Interviewer: The target is an anti-sigma factor antagonist from Actinokineospora, or possibly one domain of it: MTEPDEPTTAVTEPAMVVPGLEVTARQASVDTVILLVTGEIDMLTAPSLDRSLAETADGGHRRVVVDLSGVTFLSSAGITILVQHTANAAARGVRLPIVASATAVLRPLELTGLNTELDLHGTVDEAVHDA

The starting nanobody, numbered sequentially along its chain, is: QVQLQESGGGLVQAGGSLRLSCAASGRLDSLAAMGWFRQAPGKEREFVATVIVDVDFAVYADFVKGRFTLSRDNAKNMVYLQMNSLKPEDTAVYYCGASDDLLLLRRPEGYPYWGQGTQVTVSS

Structure prediction before any mutation:
């Protein structure tokens, strides 16, 4: 029996609808959801990240962790999405910790000077437990 | 290709308020950031605040946080700096800067376009 030619997730929001980027969500607790972002964030994929963050914001969580540990490229388009959603979350009293440890993510943030506008953590454990 | 014109400077007593304006004209299709810097006599040009145009997100220097508010009028390509609770140390020439990218947003070197400046003087 062969697997279906079309993946079952081809029509769902976090699936591989946009080549190069995958965003998956898991509930870490009643108040906390973790978005694991894997791949490249560029002009073509950034809208998919934006959509995932917006949909997660509608979920009513007090903490949304954006885990960028699997991200291999971060463009200015991605940075603007991250700062926008950080500001939107703050306006609603929601924490949006961002996990970033790789040079591919940290260097572009430092070069723009926008790293100071984000709630950055080196690990998921730090992001989930930070007060 | 971008022209900037500041206005709204003046003399004000400590504790007072001023609102600076910066009008952008010319080729604005690539404009990524617009912001304010200031320069007191004998000092280097210092970052005050900037806005990322595409998302209307403002970044502020620590020394002005809570006292100054940056806002933008998208229809008129205007950026405003509302300055409240002014102190004598805020006295400087205030410059509007603009850039086509998001590199070095907190540094003068990140901004290829500048206005002529507007003087703000805060008396004690």
């Amino acid at each position: 029996m062969t697997e279906p030619d079309e993946p079952t997730t081809a029509v769902t929001e976090p699936a591989m609808v946009v080549p190069g980027l995958e965003v998956t969500a898991r509930q870490a607790s009643v108040d906390t959801v973790i978005l694991l972002v894997t791949g490249e964030i560029d002009m073509l994929t950034a809208p998919s990240l934006d959509r995932s963050l917006a949909e997660t914001a509608d979920g009513g969580h007090r903490r949304v962790v954006v885990d960028l540990s699997g991200v291999t490229f971060l463009s200015s388009a991605g940075i603007t999405i991250l700062v926008q959603h950080t500001a939107n979350a703050a306006a609603r009293g929601v924490r949006l910790p961002i996990v970033a440890s790789a040079t591919a993510v940290l260097r572009p943030l430092e070069l723009t000077g926008l790293n100071t506008e984000l709630d950055l953590h080196g690990t998921v454990d730090e992001a989930v437990h930070d007060a | 290709q971008v022209q900037l014109q500041e206005s709204g400077g003046g003399l004000v007593q400590a504790g007072g308020s001023l609102r600076l304006s910066c009008a952008a004209s010319g080729r604005l299709d690539s404009l990524a950031a617009m912001g304010w810097f200031r320069q007191a006599p004998g000092k280097e040009r210092e970052f005050v605040a900037t806005v990322i145009v595409d998302v209307d997100f403002a970044v502020y220097a620590d020394f002005v946080k809570g006292r100054f508010t940056l806002s933008r009028d998208n229809a008129k390509n205007m950026v405003y700096l509302q300055m409240n609770s002014l102190k004598p140390e805020d006295t400087a020439v205030y410059y509007c800067g603009a850039s086509d990218d998001l590199l070095l947003l907190r540094r003068p070197e990140g901004y290829p376009y500048w206005g002529q400046g507007t003087q703000v003087t805060v008396s004690s």

Designer: All structures and binding effects here are computed predictions, and none are measured.

Interviewer: The first trial makes the mutations F57Y/L103W/L105P in the nanobody. What happens?

Designer: They are predicted to weaken binding greatly against the starting design, which remains the reference. There, F57 in CDR2 rests against the target's V83, A87 and E117. In CDR3, L103 grazes target L111 and T112, while L105 meets target L114 and forms a backbone hydrogen bond with T112. The variant has no reliable pose. Proline lacks a backbone NH and could disrupt that pairing, but no mutation is isolated.

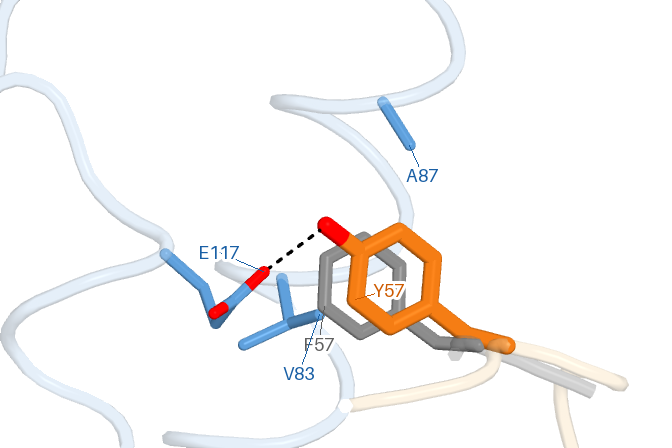
F57Y beside target V83, A87 and E117, with the old side chain gray, the new one orange and target residues blue. These views use one predicted model apiece and draw its polar contacts as dashes; the text goes by what most predictions agree on, which may be fewer bonds.

Interviewer: What about L102Y alone?

Designer: That variant is far less likely to bind, by the model. L102, in CDR3, only brushes the target's S76, T80, L111 and T112, and with tyrosine there is no dependable placement. I infer that the space suits an aliphatic side chain better than a long, polar-tipped ring.

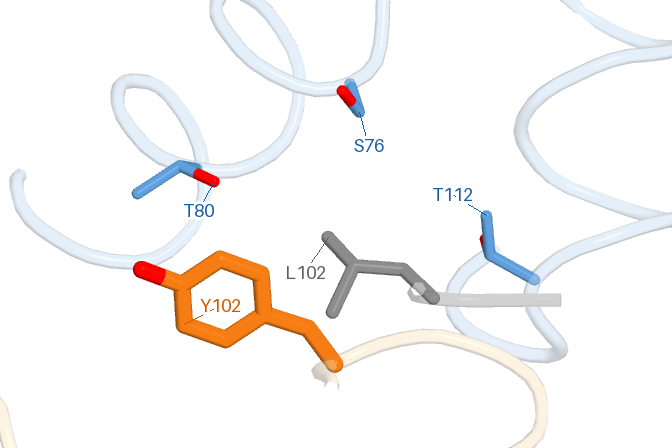
L102Y with target S76, T80 and T112.

Interviewer: How does F57S/A58L/L105Q fare?

Designer: It is predicted to diminish binding sharply, leaving the pose uncertain. A58, in CDR2, has no consistent contact to lose. Serine and glutamine, however, replace nonpolar side chains that cover the target's V83 and L114. Losing that cover is a plausible cause, though the effects can't be separated.

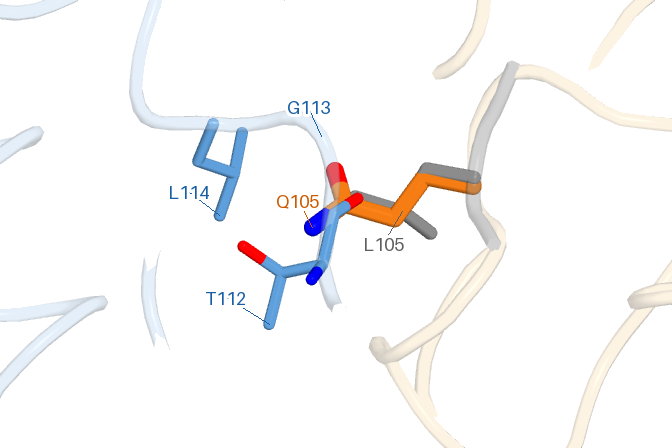
L105Q, overlaid on the reference pose, with target T112, G113 and L114.

Interviewer: And F57E by itself?

Designer: It is predicted to weaken binding severely, and no convincing complex emerges. The ring that lies against target V83, A87 and E117 becomes a carboxylate. That probably sacrifices hydrophobic packing while putting a negative charge beside the target's own glutamate.

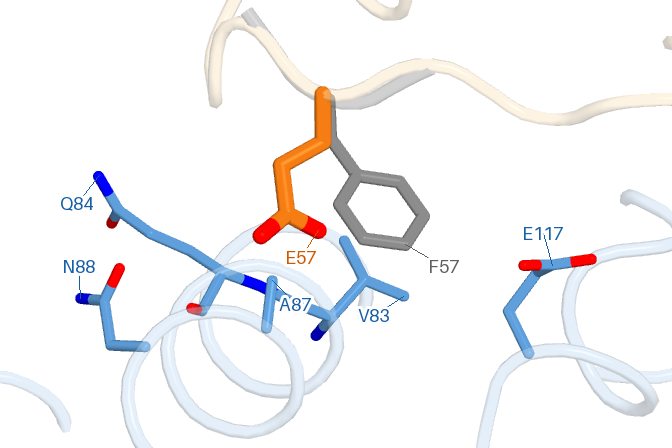
F57E, overlaid on the reference pose, near target V83, A87 and E117.

Interviewer: What comes of V55H/F57Y/A58N?

Designer: Predicted binding is about unchanged, so the reference stays. V55, in CDR2, sits against target T80 and Q84; histidine keeps T80 and hydrogen-bonds to it, but loses Q84. Y57 retains the target's V83 and E117, gives up A87 and adds a hydrogen bond to E117, which N58 just reaches. The new bonds may offset the lost packing. Tyrosine is evidently acceptable at 57 in this company.

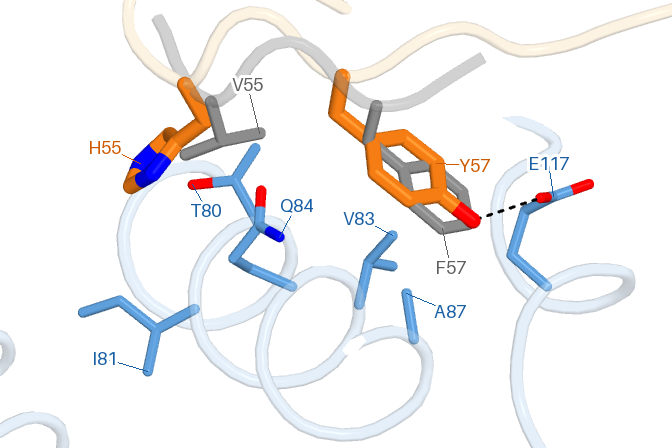
V55H and F57Y with target T80, V83, Q84, A87 and E117.

Interviewer: Where does L102I/L104Y/R106S land?

Designer: It is about as likely to bind as the reference, by the model, and isn't kept. I102 fits more closely than leucine, against target S76, I79 and T112. Y104 preserves L104's backbone hydrogen bond with target L111 and adds packing there. R106 hydrogen-bonds to the target's T116 and G113 backbone and forms a salt bridge with E117, whereas serine merely skims T112. Gains and losses across CDR3 may cancel.

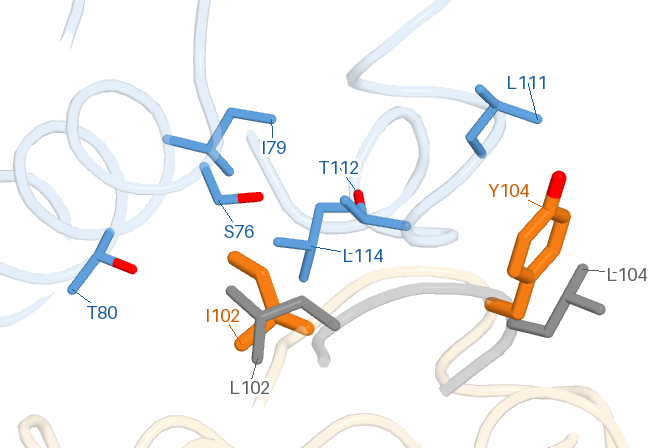
L102I and L104Y with target S76, I79, L111 and T112.

Interviewer: What does L104I do?

Designer: This mutation is predicted to diminish binding. Leucine's backbone bonds with target L111, while the isoleucine variant can't be placed with confidence. Since tyrosine preserves that bond, bulk seems an unlikely problem. Isoleucine branches right next to the backbone, which may disturb the loop's shape.

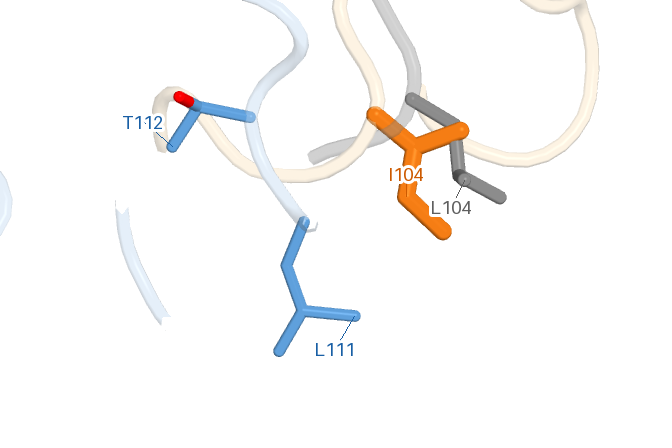
L104I with target L111 and T112.

Interviewer: What is the result for V55L/A58R?

Designer: The pair is less likely to bind, by the model. L55 touches target T80 and Q84 just as valine does, and R58, like alanine, finds no lasting partner. The contacts don't explain the drop.

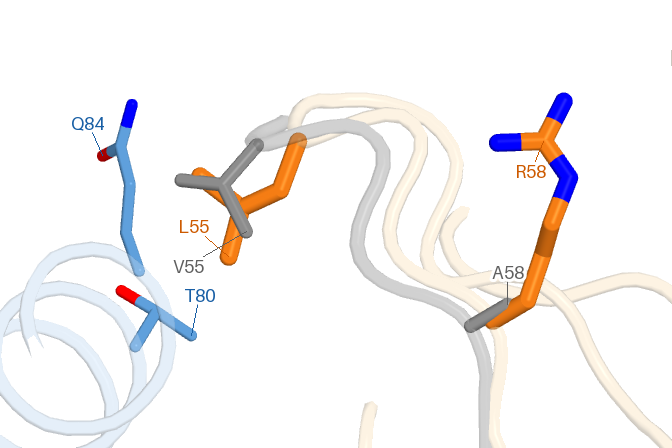
V55L and A58R with target T80 and Q84.

Interviewer: How about V55T/V59G/L102T?

Designer: Together they are predicted to weaken binding drastically, with no trustworthy pose. Threonines put hydroxyls where V55 meets target T80 and Q84 and where L102 approaches target S76 and T112. Glycine removes the CDR2 side chain resting on target E117. Less nonpolar surface at three sites may be responsible, but I can't apportion the effect.

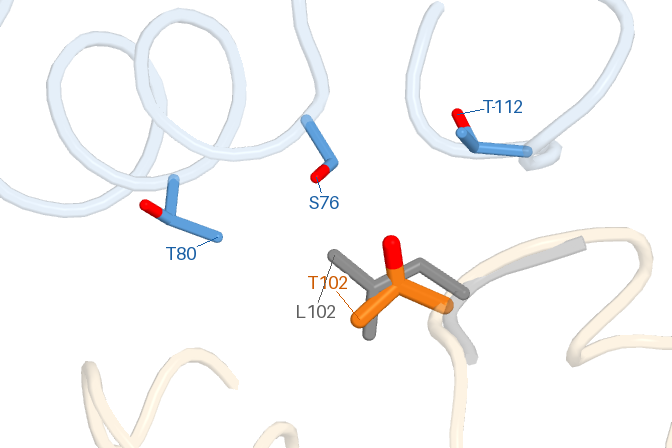
L102T, overlaid on the reference pose, with target S76, T80 and T112.

Interviewer: And the single mutation L105F?

Designer: By the model, it makes the nanobody much less likely to bind. Leucine pairs with the target's T112 backbone and lies against L114, and phenylalanine yields no reliable arrangement. Both are hydrophobic, so shape is the likelier issue: a broad, rigid ring may not fit.

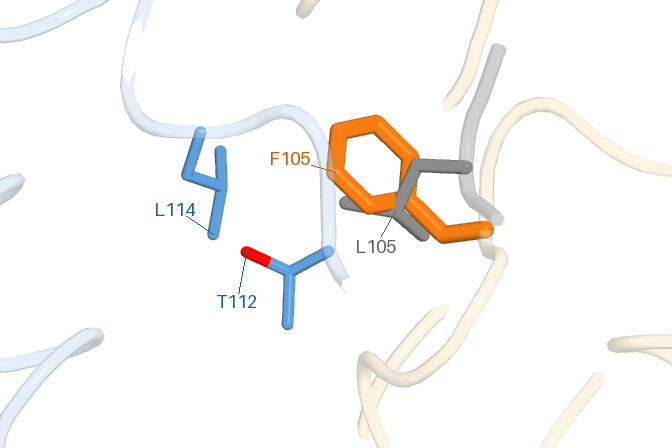
L105F with target T112 and L114.

Interviewer: What happens with R106K?

Designer: It is predicted to boost binding and becomes the reference. Lysine keeps the hydrogen bond to target T116 and the salt bridge with E117, but drops arginine's bond to the G113 backbone. A positive charge suits that acidic neighbor. Perhaps the slimmer tip fits more easily, though the contacts alone don't account for the gain.

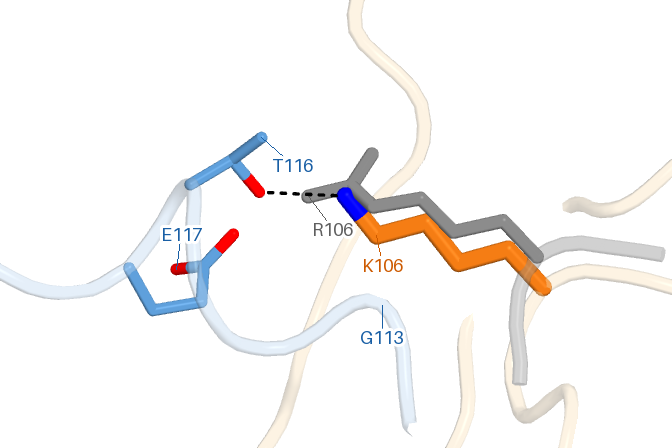
R106K with target G113, T116 and E117.

Interviewer: What does L103Y change?

Designer: Predicted binding stays roughly level, and the R106K design remains the reference. Tyrosine settles against target L111 and T112, which leucine only grazes. There seems to be room for a ring, but the extra contact brings no clear benefit.

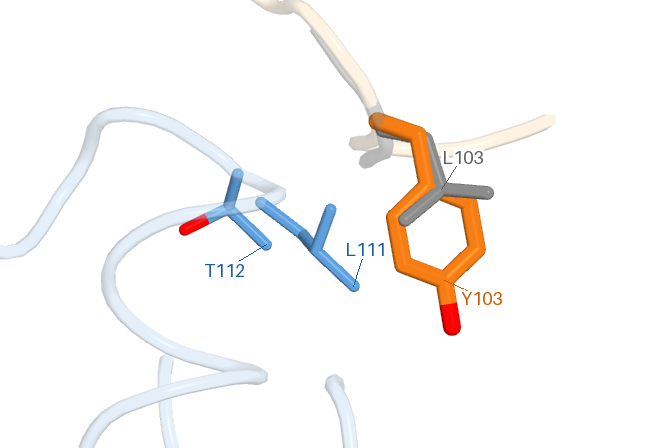
L103Y with target L111 and T112.

Interviewer: How does S99I/L105M/K106R turn out?

Designer: The combination is predicted to strengthen binding, and it carries forward as the reference. Position 99, in CDR3, has no stable contact before or after. M105 lies against target T112, without leucine's backbone bond or L114 contact. The restored R106 rests on target T112 and G113, whereas lysine reaches T116 and E117.

Elsewhere, the nanobody's L104 loses its backbone bond to target L111. F57 trades target A87 for L114, and V59 picks up target G113 and L114. The nanobody appears to reseat, with CDR2 covering more of L114. Flexible methionine might permit this, but no mutation earns the credit alone.

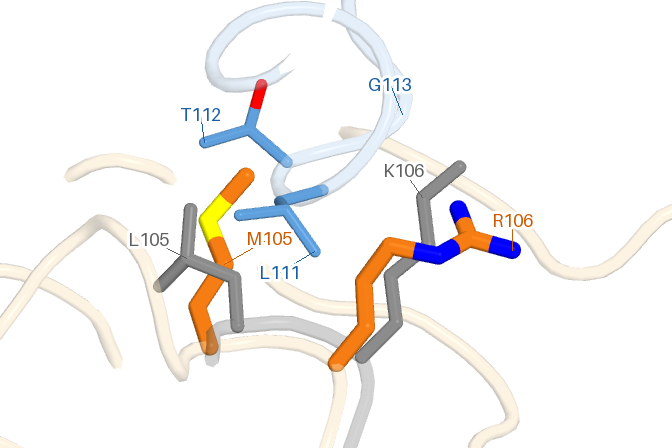
L105M and K106R with target L111, T112 and G113, the old binder overlaid on the new pose.

Interviewer: What about M34I/D54E?

Designer: The pair is predicted to leave binding much the same, so neither is retained. Position 34, in CDR1, has no regular target contact either way. In CDR2, D54 skims target T80 and Q84, and the longer glutamate leans on T80, apparently to little effect.

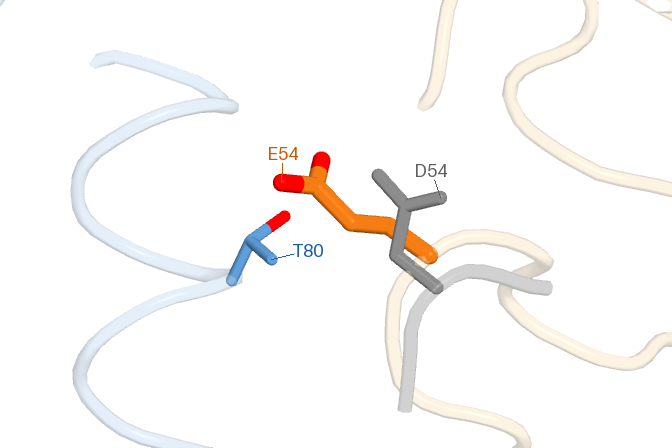
D54E with target T80.

Interviewer: And D100E/R107D?

Designer: This variant is more likely to bind, by the model, and takes over as the reference. Neither CDR3 position holds a contact with the target, before or after. However, R106 gains hydrogen bonds to the backbone of target E110 and L111, where carbonyl oxygens suit arginine's donor groups. The mutations may act indirectly, through loop shape or charge, and their shares are unknown.

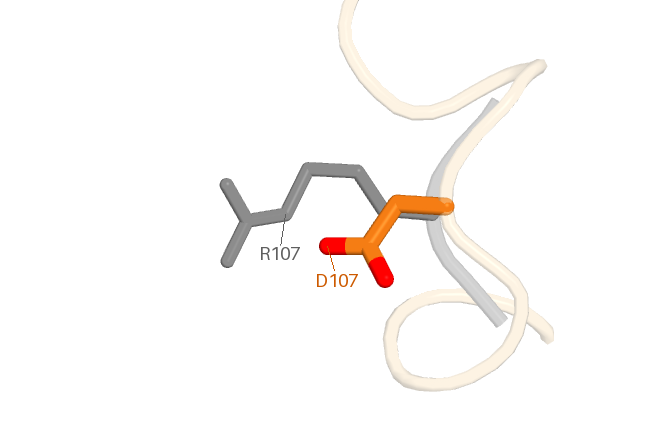
R107D, with no target residue near enough to be drawn.

Interviewer: What follows from V55G/L102Y/L103V?

Designer: They are predicted to diminish binding greatly, and the pose becomes unreliable. In the reference, V55 covers target T80, V83 and Q84, L102 meets target S76 and I79, and L103 meets target P108. Glycine and valine cut back those side chains, and L102Y is already unfavorable alone in the starting design. Any of them could contribute.

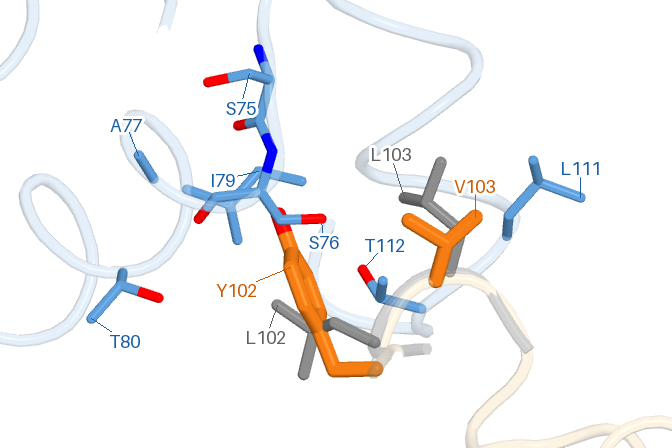
L102Y and L103V, overlaid on the reference pose, with target S76, I79, L111 and T112.

Interviewer: What is the outcome of L103F/R106N?

Designer: It is predicted to weaken binding substantially. F103 spreads beyond target P108 to S75, S76, I79, L111 and T112. The shorter N106 bonds to the target's T112 backbone, but loses arginine's bonds to E110 and L111 and its packing on T112 and G113. That loss may outweigh the ring's added contact, or the ring may displace the loop; neither mutation is tested alone.

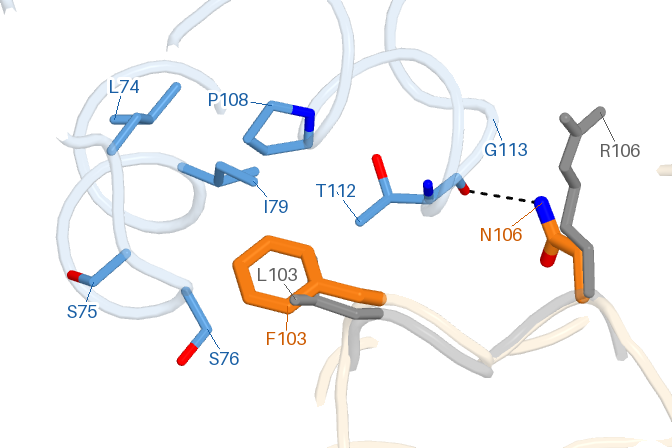
L103F and R106N with target S76, I79, P108, T112 and G113.

Interviewer: Which design is best overall?

Designer: The one carrying S99I/D100E/L105M/R107D, with arginine back at 106. It is far more likely to bind than the start, by the model, although its predicted interface is only moderately certain.

Its sequence is: QVQLQESGGGLVQAGGSLRLSCAASGRLDSLAAMGWFRQAPGKEREFVATVIVDVDFAVYADFVKGRFTLSRDNAKNMVYLQMNSLKPEDTAVYYCGAIEDLLLMRDPEGYPYWGQGTQVTVSS

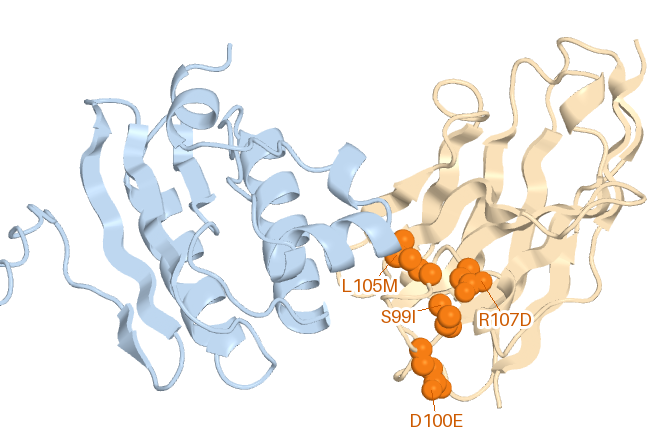
The whole final complex, with the target pale blue, the binder pale orange and side chains that differ from the start as orange spheres.

Interviewer: What does this target want from a binder?

Designer: The predictions favor nonpolar cover over its largely helical site, with polar groups reaching the backbone and E117. In CDR2, I52, F57 and V59 gather around target L114, while V55 and F57 cover target V83. A ring suits 57, and compact valine serves at 55. The framework's K65 forms a salt bridge with target E117.

In CDR3, the predictions favor aliphatic side chains: leucine, or possibly isoleucine, at 102 against target S76 and I79, leucine at 103 against target P108, and methionine at 105 against target T112. Position 106 does best with a long, positive side chain, here arginine bonding to the target's E110 and L111 backbone. Loop positions without target contacts also merit exploring.

The predictions argue against glutamate at 57, tyrosine at 102, isoleucine at 104 and phenylalanine at 105, each unfavorable alone. More tentatively, since the evidence comes from combinations, they discourage stripping the side chains at 55 or 59, putting proline or glutamine at 105, and shortening 106 in the final arrangement.